Successive changes to a minibinder against the SseB N-terminal domain-containing protein

The target was the SseB protein N-terminal domain-containing protein, and the binder was a small helical protein, altered step by step.

Target sequence: MTETPETNHPEWCVPPLCDAEVPALPALGGAHRGEPRRLVLALSDGDAMLVVAQLQQPAGEASPQLAVQVAGGRLVLVPVDQVQMMVDHLAPLLGLTLTAAA

Starting binder sequence: SKKEVEELFIKVKKILKKAYKKVKSEKAKKIYEEAVELYKSFRDRITFEPALNDKSIAIIVSEFMRRFPKLIYRLFKEIEKQN

All the structures and all the binding outcomes described here were computed by a model; none was measured in an experiment.

The first mutant carried two swaps, glutamate 6 to phenylalanine and phenylalanine 48 to arginine. In the starting design, which served as the first parent, the binder's Glu6 sat on helix 1 and lay against the target's Pro16. The binder's Phe48, on helix 2, was buried against the target's Val52, Ala67, Gln69 and Leu75. Once both swaps were made, the predicted interaction with the target was severely undermined, and the parent was kept. The model no longer settled on a trustworthy arrangement of the two chains, so no new contacts can be described. A likely contributor is the placing of a charged arginine where an aromatic ring had met largely nonpolar side chains, although the pair was not separated.

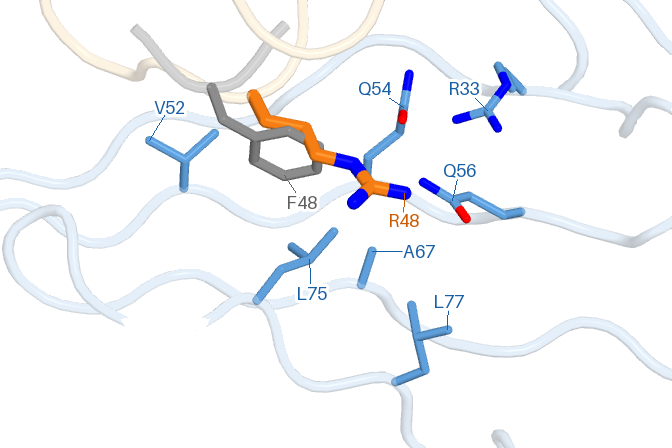
Phenylalanine 48 to arginine, laid onto the earlier pose, with the old side chain in gray, the new one in orange and target residues including Val52, Gln54, Ala67 and Leu75 in blue. Throughout, dashed lines are the polar contacts of just the one model drawn; some don't hold up in repeat predictions, and the text doesn't count them.

The next mutant combined four swaps: lysine 13 to asparagine, glutamate 33 to aspartate, valine 36 to lysine and leucine 52 to lysine. In the parent, the side chain of Lys13 hydrogen-bonded to the target backbone at Pro15, Pro16 and Cys18 and lay over Asp19 and Val22. Glu33 rested on Leu25 and Pro26, Val36 only grazed Pro23, and Leu52, in the loop after helix 2, covered Arg38. Applied to this binder, the four swaps together were predicted to be detrimental to binding the target, and the parent was retained. Asn13 kept only the backbone hydrogen bond at Cys18, and Asp33 made marginal contact with Leu25 and Leu28. Lys36 gained a salt bridge with the target's Asp19, but the binder's Tyr39 lost its contacts with that residue. Lys52 brought a positive charge close to the positive Arg38, a probable cost, though the loss cannot be assigned to any one swap.

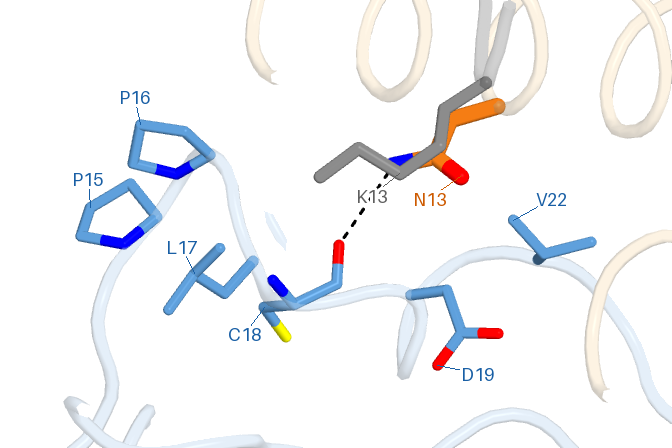
Lysine 13 to asparagine, with the target's Pro15, Pro16, Leu17, Cys18, Asp19 and Val22.

Four swaps were again made together: glutamate 6 to arginine, lysine 13 to phenylalanine, tyrosine 20 to isoleucine and lysine 40 to asparagine. Glu6 and Lys13 held the contacts already described for the parent. Tyr20, on helix 1, lay against the target's Pro23 and Leu25, while Lys40, on helix 2, had only slight contact with Ala24 and Leu28. The binder was altered by all four swaps, and its modelled grip on the target was kept about as it was. The parent therefore stood. Arg6 formed a salt bridge with the target's Glu35 and touched Pro16 and Leu17. Phe13 gave up the hydrogen bonds of lysine but spread over Pro16, Leu17, Cys18, Asp19 and Val22. Ile20 kept the contacts of tyrosine, and Asn40 still hardly met the target. The gains in charge pairing and nonpolar contact may have offset the lost hydrogen bonds.

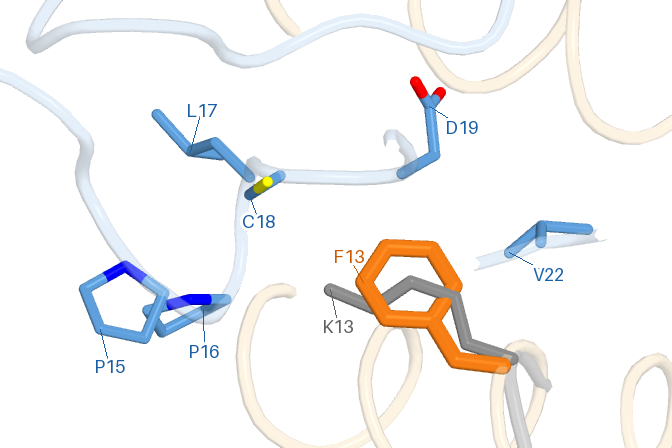
Lysine 13 to phenylalanine, with the target's Pro15, Pro16, Leu17, Cys18, Asp19 and Val22.

A single swap followed, isoleucine 10 to leucine. Ile10 sat on helix 1 and, in the parent, had only marginal contact with the target's Pro16. Once this swap was made, the interaction with the target was predicted to be preserved much as in the parent, which was not replaced. Leu10 rested more fully on Pro16, while Phe48 lost its contact with Ala67. The two side chains are equally nonpolar and have the same number of atoms, which probably explains why so little changed.

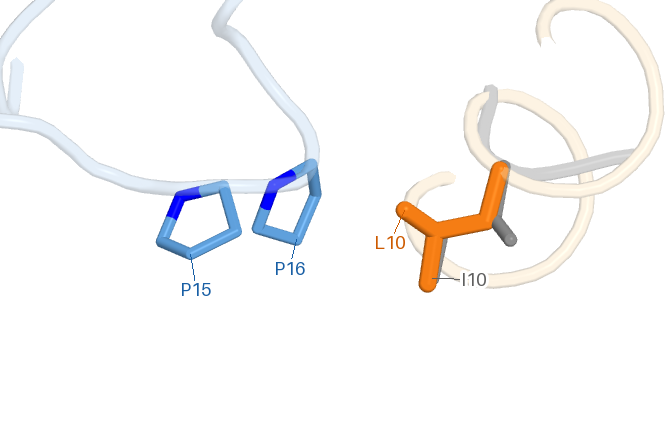
Isoleucine 10 to leucine, with the target's Pro15 and Pro16.

The following mutant also carried one swap, glutamate 6 to tyrosine. Glu6 had touched only Pro16 of the target. Applied to this binder, the swap was predicted to be beneficial for binding the target, and the mutant became the new parent. Tyr6 lay against Pro16, Leu17 and Glu35 and also hydrogen-bonded to Glu35. The neighboring Phe9 gained contact with Pro16, while Tyr39 lost its hydrogen bond to Asp19. Tyrosine offers both an aromatic surface and a polar hydroxyl, which plausibly suits a patch where proline and leucine lie beside a glutamate.

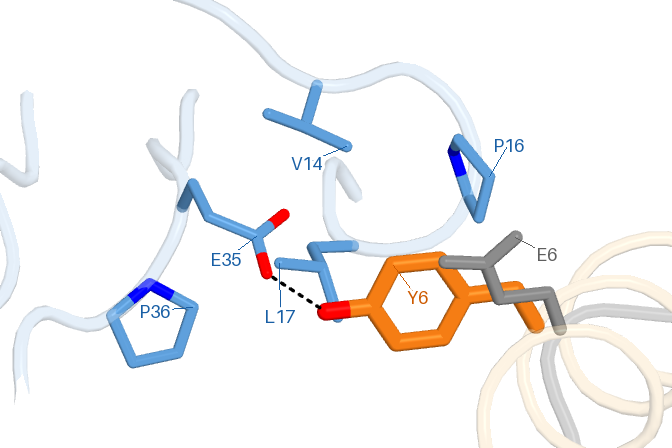
Glutamate 6 to tyrosine, with the target's Val14, Pro16, Leu17, Glu35 and Pro36.

From this parent, tyrosine 6 was changed to phenylalanine and leucine 52 to methionine. Tyr6 held the contacts just described, and Leu52 covered the target's Arg38. The binder was altered by the two swaps, and its predicted grip on the target was thereby loosened, so the parent was kept. Phe6 still lay against Pro16 and Leu17 but no longer met Glu35, while Met52 kept its place over Arg38. The missing hydroxyl is a reasonable suspect, since phenylalanine cannot form the hydrogen bond to Glu35, but the change at position 52 was made at the same time.

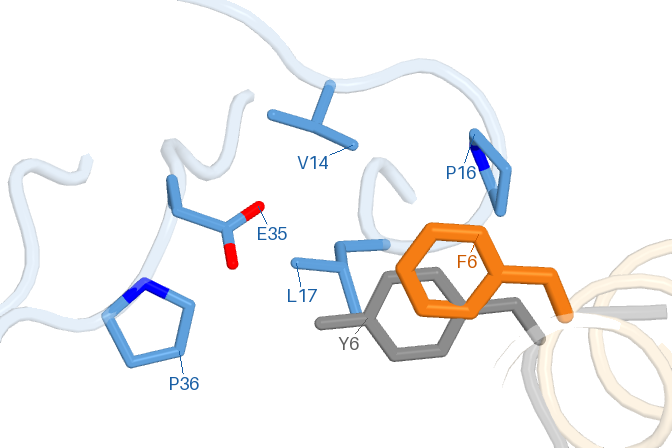
Tyrosine 6 to phenylalanine, with the target's Val14, Pro16, Leu17, Glu35 and Pro36.

The swap of phenylalanine 48 to tryptophan was tried alone. In the parent, Phe48 was in contact with the target's Val52, Gln69 and Leu75. Once this swap was made, the modelled interaction with the target was preserved at about the parent's level, and the parent went forward unchanged. Trp48 kept those three contacts and added Gln54 and Ala67. The larger aromatic ring evidently fitted in the model, but the extra contact brought no clear predicted gain, and the contacts do not show why.

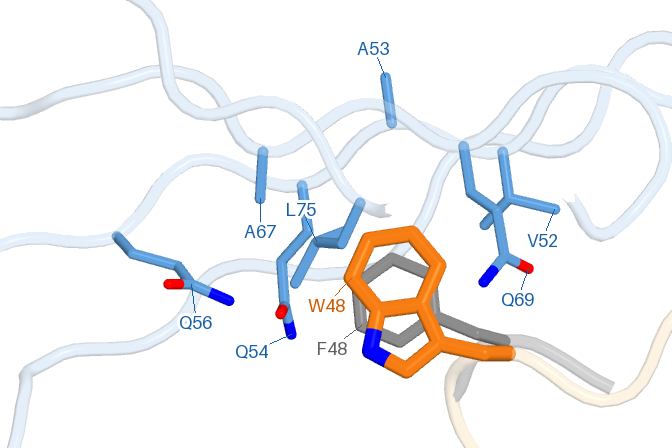
Phenylalanine 48 to tryptophan, with the target's Val52, Ala53, Gln54, Gln56, Ala67, Gln69 and Leu75.

Isoleucine 10 to leucine was then tried again, now beside Tyr6. Ile10 in this parent rested on the target's Pro16. Applied to this binder, the swap was predicted to be neutral for binding the target, and the parent remained. Leu10 touched Pro15 as well as Pro16. As before, one nonpolar side chain had replaced another of the same size, and the small extra contact seems to have counted for little.

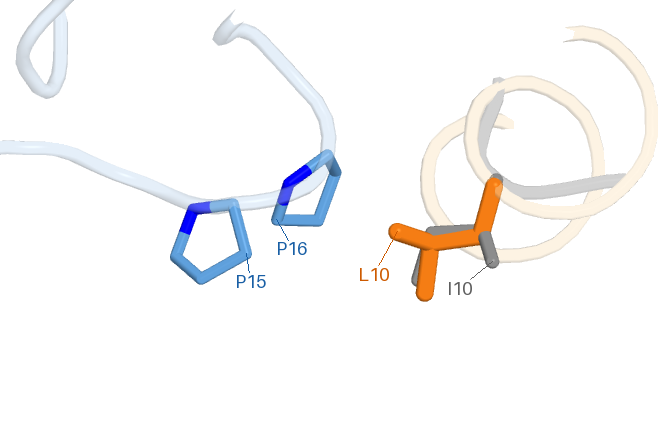
Isoleucine 10 to leucine in the parent carrying Tyr6, with the target's Pro15 and Pro16.

The next mutant held four swaps: isoleucine 10 to valine, lysine 21 to arginine, arginine 43 to tyrosine and threonine 47 to tryptophan. Ile10 touched Pro16, and Lys21, on helix 1, had no lasting contact with the target. Arg43, on helix 2, formed a salt bridge with the target's Asp19, although it also lay close to the like-charged Arg33. Thr47 rested on Pro36, and its own backbone hydrogen-bonded to Arg38. The binder was altered by these four swaps, and its predicted grip on the target was thereby loosened drastically. The parent was retained. No dependable arrangement of the complex emerged, so the new contacts are unknown. Losing the positive charge opposite Asp19 and forcing a bulky tryptophan into the place of a small threonine are both possible causes, which this mutant cannot separate.

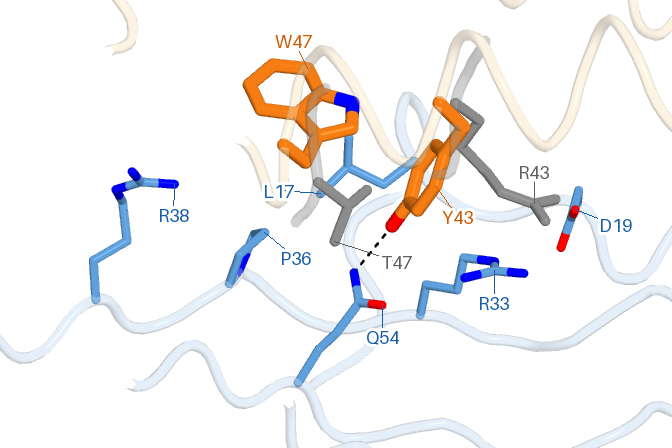
Arginine 43 to tyrosine and threonine 47 to tryptophan, with the target's Leu17, Asp19, Arg33, Pro36, Arg38 and Gln54.

Another four swaps were then combined: isoleucine 10 to leucine, lysine 29 to phenylalanine, tyrosine 39 to tryptophan and threonine 47 to valine. Ile10 and Thr47 had the contacts already given. Lys29, near the start of helix 2, lay against the target's Leu25, and Tyr39, farther along that helix, lay against Asp19. Once all four swaps were made, the interaction with the target was predicted to be strengthened, and this mutant became the parent. Leu10 covered Pro15 and Pro16, Phe29 stayed on Leu25, and Trp39 reached Val22 as well as Asp19. Val47 added Leu17 to Pro36 and kept the backbone hydrogen bond to Arg38. Elsewhere, Lys40 gained a salt bridge with Asp19, and the side chain of Arg43 a hydrogen bond to the backbone of Leu17. More nonpolar surface facing nonpolar target residues probably helped, but the credit belongs to the group.

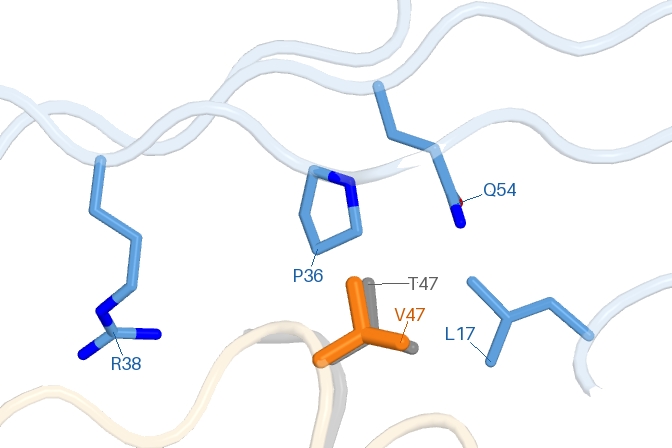
Threonine 47 to valine, with the target's Leu17, Pro36, Arg38 and Gln54.

The mutant that followed reversed three earlier changes, with tyrosine 6 to glutamate, phenylalanine 29 to lysine and valine 47 to threonine, and added glutamate 33 to aspartate. In the parent, Tyr6 met Pro16, Leu17 and Glu35, Phe29 met Leu25, Glu33 met Leu25 and Leu28, and Val47 met Leu17 and Pro36. Applied to this binder, the four swaps were predicted to be neutral for binding the target, and the parent was kept. Glu6 touched Pro16 but lay near the like-charged Glu35. Lys29 and Asp33 both stayed on Leu25, and Thr47 lost Leu17 while keeping Pro36 and the backbone hydrogen bond. Lys13 gained a salt bridge with the target's Glu21, which may have compensated in part. The contacts do not fully explain why so many losses cost so little.

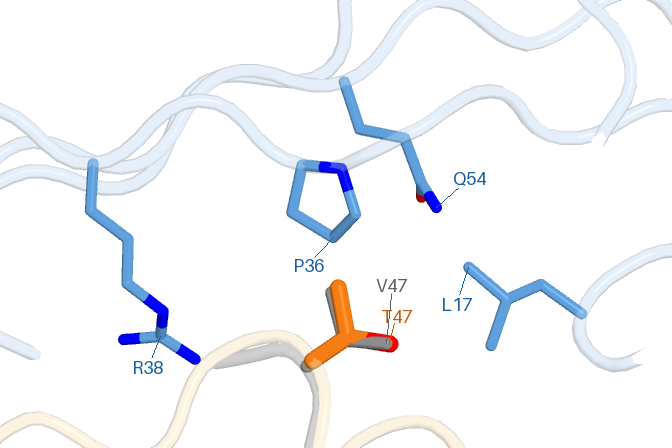
Valine 47 to threonine, with the target's Leu17, Pro36, Arg38 and Gln54.

Two swaps came next, phenylalanine 9 to leucine and proline 50 to serine. Phe9, on helix 1, lay against the target's Pro16 and Leu17, and Pro50, in the loop after helix 2, only brushed Arg38 and Leu50. The binder was altered by both swaps, and its modelled grip on the target was thereby tightened. The mutant was carried forward as the parent. Leu9 touched only Pro16, and Ser50 had no lasting contact with the target. Since direct contact shrank at both positions, the contacts do not account for the predicted gain, nor do they show which swap mattered.

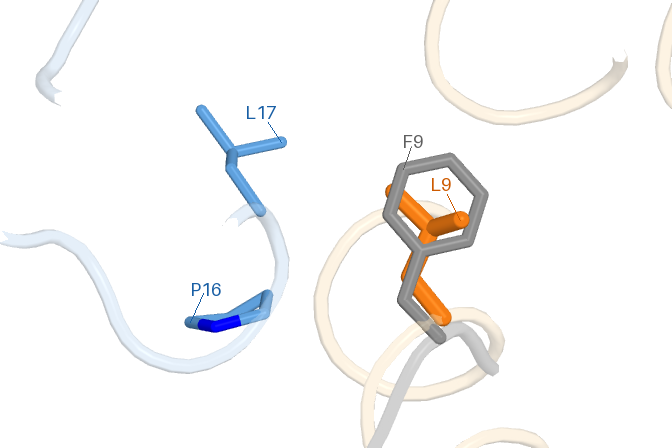
Phenylalanine 9 to leucine, with the target's Pro16 and Leu17.

Lysine 40 to arginine was tested alone. In the parent, Lys40 formed a salt bridge with the target's Asp19. Once this swap was made, the predicted interaction with the target was preserved about as in the parent, which was not replaced. Arg40 kept the salt bridge, lay against Leu28 and hydrogen-bonded through its side chain to the backbone of Gly29. The positive charge was present in both versions, which may be why the additional contacts made no clear difference.

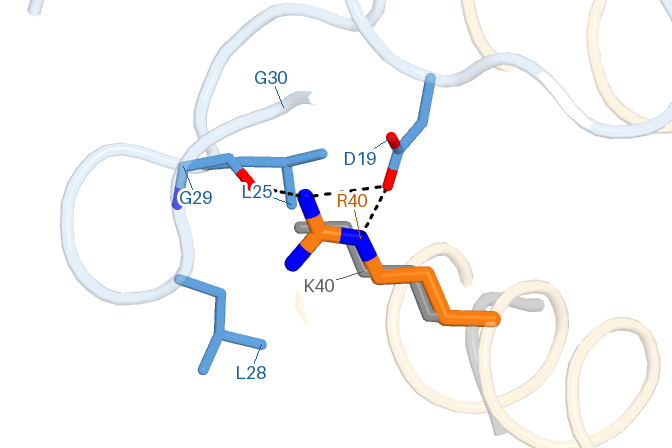
Lysine 40 to arginine, with the target's Asp19, Leu25, Leu28, Gly29 and Gly30.

Two arginines were then introduced on nonpolar positions, by leucine 10 to arginine and valine 36 to arginine. Leu10 covered the target's Pro15 and Pro16, and Val36, on helix 2, rested on Val22. Applied to this binder, the two swaps were predicted to be detrimental to binding the target, and the parent was kept. Arg10 retained only Pro16, while Arg36 touched Val22 and Ala24. Neither arginine gained a salt bridge, so a charge was probably placed beside nonpolar residues without a partner to repay it. The two positions were not tested apart.

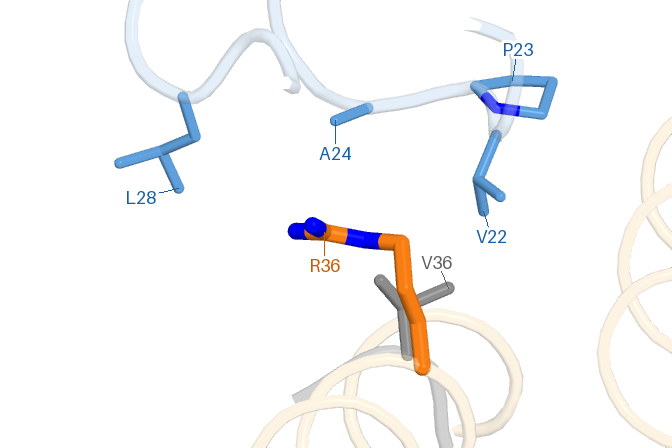
Valine 36 to arginine, with the target's Val22, Pro23, Ala24 and Leu28.

The next pair was lysine 2 to leucine and leucine 10 to phenylalanine. Lys2, at the start of helix 1, formed a salt bridge with the target's Glu35 but also lay near the like-charged Arg38. Leu10 was in contact with Pro15 and Pro16. The binder was altered by both swaps, and its predicted grip on the target was kept about as it was, so the parent stood. Leu2 had no lasting contact with the target, while Phe10 still covered both prolines. The salt bridge may have been worth little overall, because the same lysine also faced a repelling charge.

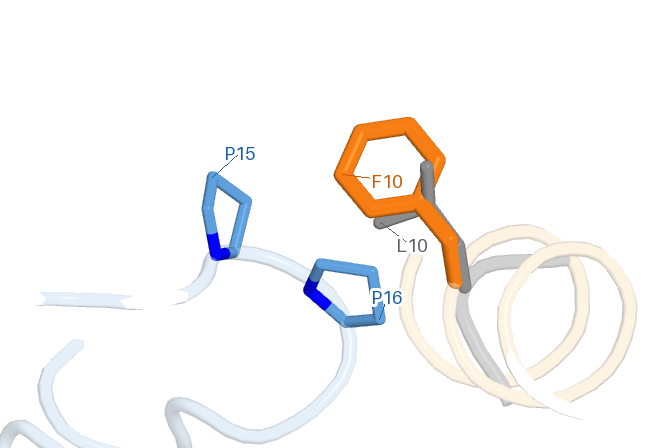
Leucine 10 to phenylalanine, with the target's Pro15 and Pro16.

Tyrosine 20 to phenylalanine and arginine 43 to methionine were combined in the following mutant. Tyr20 lay against the target's Pro23. Arg43 formed a salt bridge with Asp19, hydrogen-bonded through its side chain to the backbone of Leu17, and touched Leu17 and Arg33 despite the like charge of the latter. Once the two swaps were made, the interaction with the target was predicted to be undermined, and the parent was retained. Phe20 kept its contact with Pro23, whereas Met43 kept only Leu17. The binder's Asp44 gained a salt bridge with Arg33, and Leu52 gained contact with Arg38. Methionine cannot replace the charge of arginine opposite Asp19, which is a likely part of the loss, though the swap at position 20 was not separated from it.

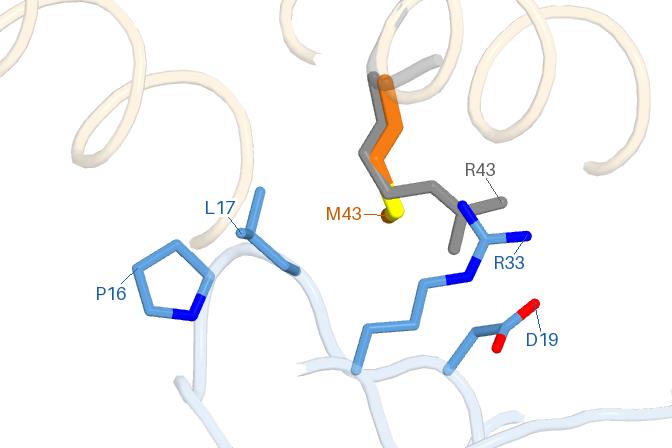
Arginine 43 to methionine, with the target's Pro16, Leu17, Asp19 and Arg33.

Tryptophan 39 was then returned to tyrosine as a single swap. In the parent, Trp39 lay against the target's Asp19 and Val22. Applied to this binder, tryptophan 39 to tyrosine was predicted to be detrimental to binding the target, and the parent was kept. Tyr39 still met Asp19 but no longer reached Val22, and the neighboring Val36 also lost its contact with Val22. The backbone of Ile46 gained a hydrogen bond to Arg38. The smaller aromatic side chain probably left Val22 less well covered.

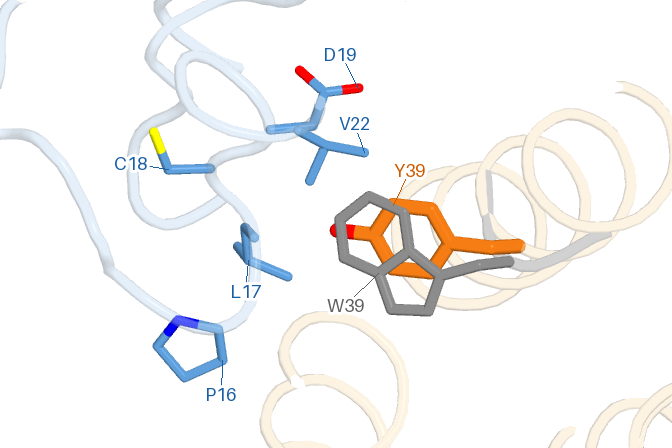
Tryptophan 39 to tyrosine, with the target's Pro16, Leu17, Cys18, Asp19 and Val22.

Two charged residues were next made nonpolar, by lysine 17 to leucine and glutamate 33 to leucine. Lys17, on helix 1, formed a salt bridge with the target's Glu21, and Glu33, on helix 2, lay against Leu25. The binder was altered by both swaps, and its predicted grip on the target was thereby tightened, so the mutant became the parent. Leu17 gave up the salt bridge and rested on Val22, while Leu33 stayed on Leu25. Leu52 also regained contact with Arg38. Nonpolar side chains probably suit Val22 and Leu25 better than charged ones, but the two swaps were made together.

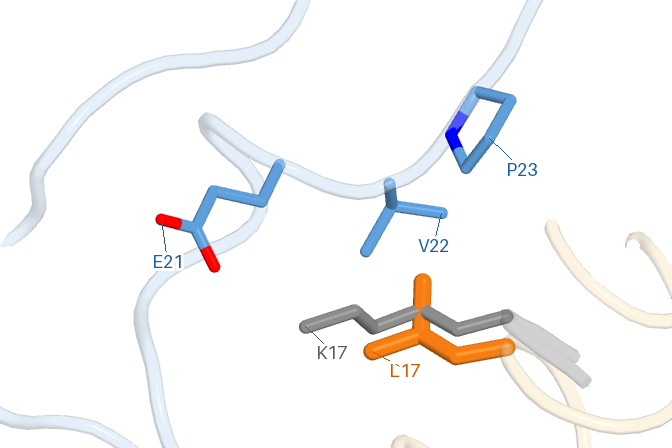
Lysine 17 to leucine, with the target's Glu21, Val22 and Pro23.

This last mutant was the best design overall, and it was predicted to bind far better than the starting design. It carried nine changes: Tyr6, Leu9, Leu10, Leu17, Phe29, Leu33, Trp39, Val47 and Ser50.

Final binder sequence: SKKEVYELLLKVKKILLKAYKKVKSEKAFKIYLEAVELWKSFRDRIVFESALNDKSIAIIVSEFMRRFPKLIYRLFKEIEKQN

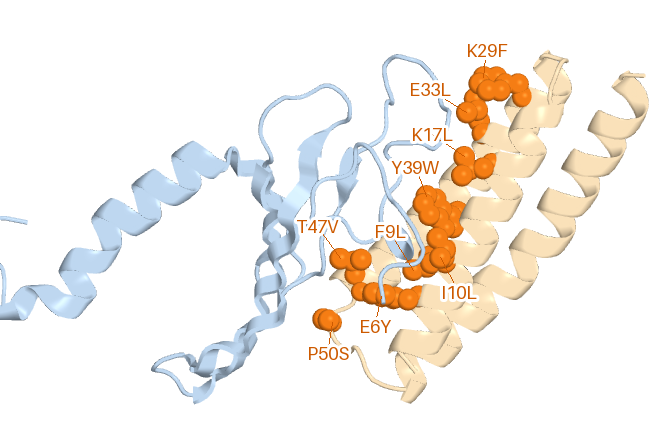
The whole final complex, with the target in pale blue, the binder in pale orange and the side chains that differ from the start shown as orange spheres.

Taken together, the predictions favor a binder that covers the target's nonpolar patches and keeps a few well-placed polar contacts. Position 39 gave the clearest lesson: tryptophan was favored over tyrosine there, and it covered Val22 beside Asp19. At position 6, tyrosine improved on glutamate when tested alone, by meeting Pro16, Leu17 and Glu35. That preference is not absolute, since a later return to glutamate among other swaps was neutral. Position 10 accepted isoleucine, leucine or phenylalanine against Pro15 and Pro16, but arginine there belonged to a weaker pair.

Leucine at positions 17 and 33, facing Val22 and Leu25, came with a predicted gain as a pair. Position 48 called for a large aromatic side chain near Val52 and Leu75; phenylalanine and tryptophan served equally, and arginine appeared only in a mutant that lost its predicted pose. Position 47 seemed to suit a small side chain, as valine and threonine were both tolerated, while tryptophan was part of another failed combination. Arginine 43 is best kept for its salt bridge with Asp19, because both mutants lacking it were predicted to be worse, though each carried other swaps. At position 40, lysine and arginine were equivalent partners for the same aspartate.

The main thing to avoid, on these predictions, is a charge set against nonpolar target residues without a partner, or a positive charge brought up to Arg38. A longer list of contacts was not a reliable guide either: leucine 9 and serine 50 touched less of the target than the residues they replaced, yet the pair was predicted to bind better.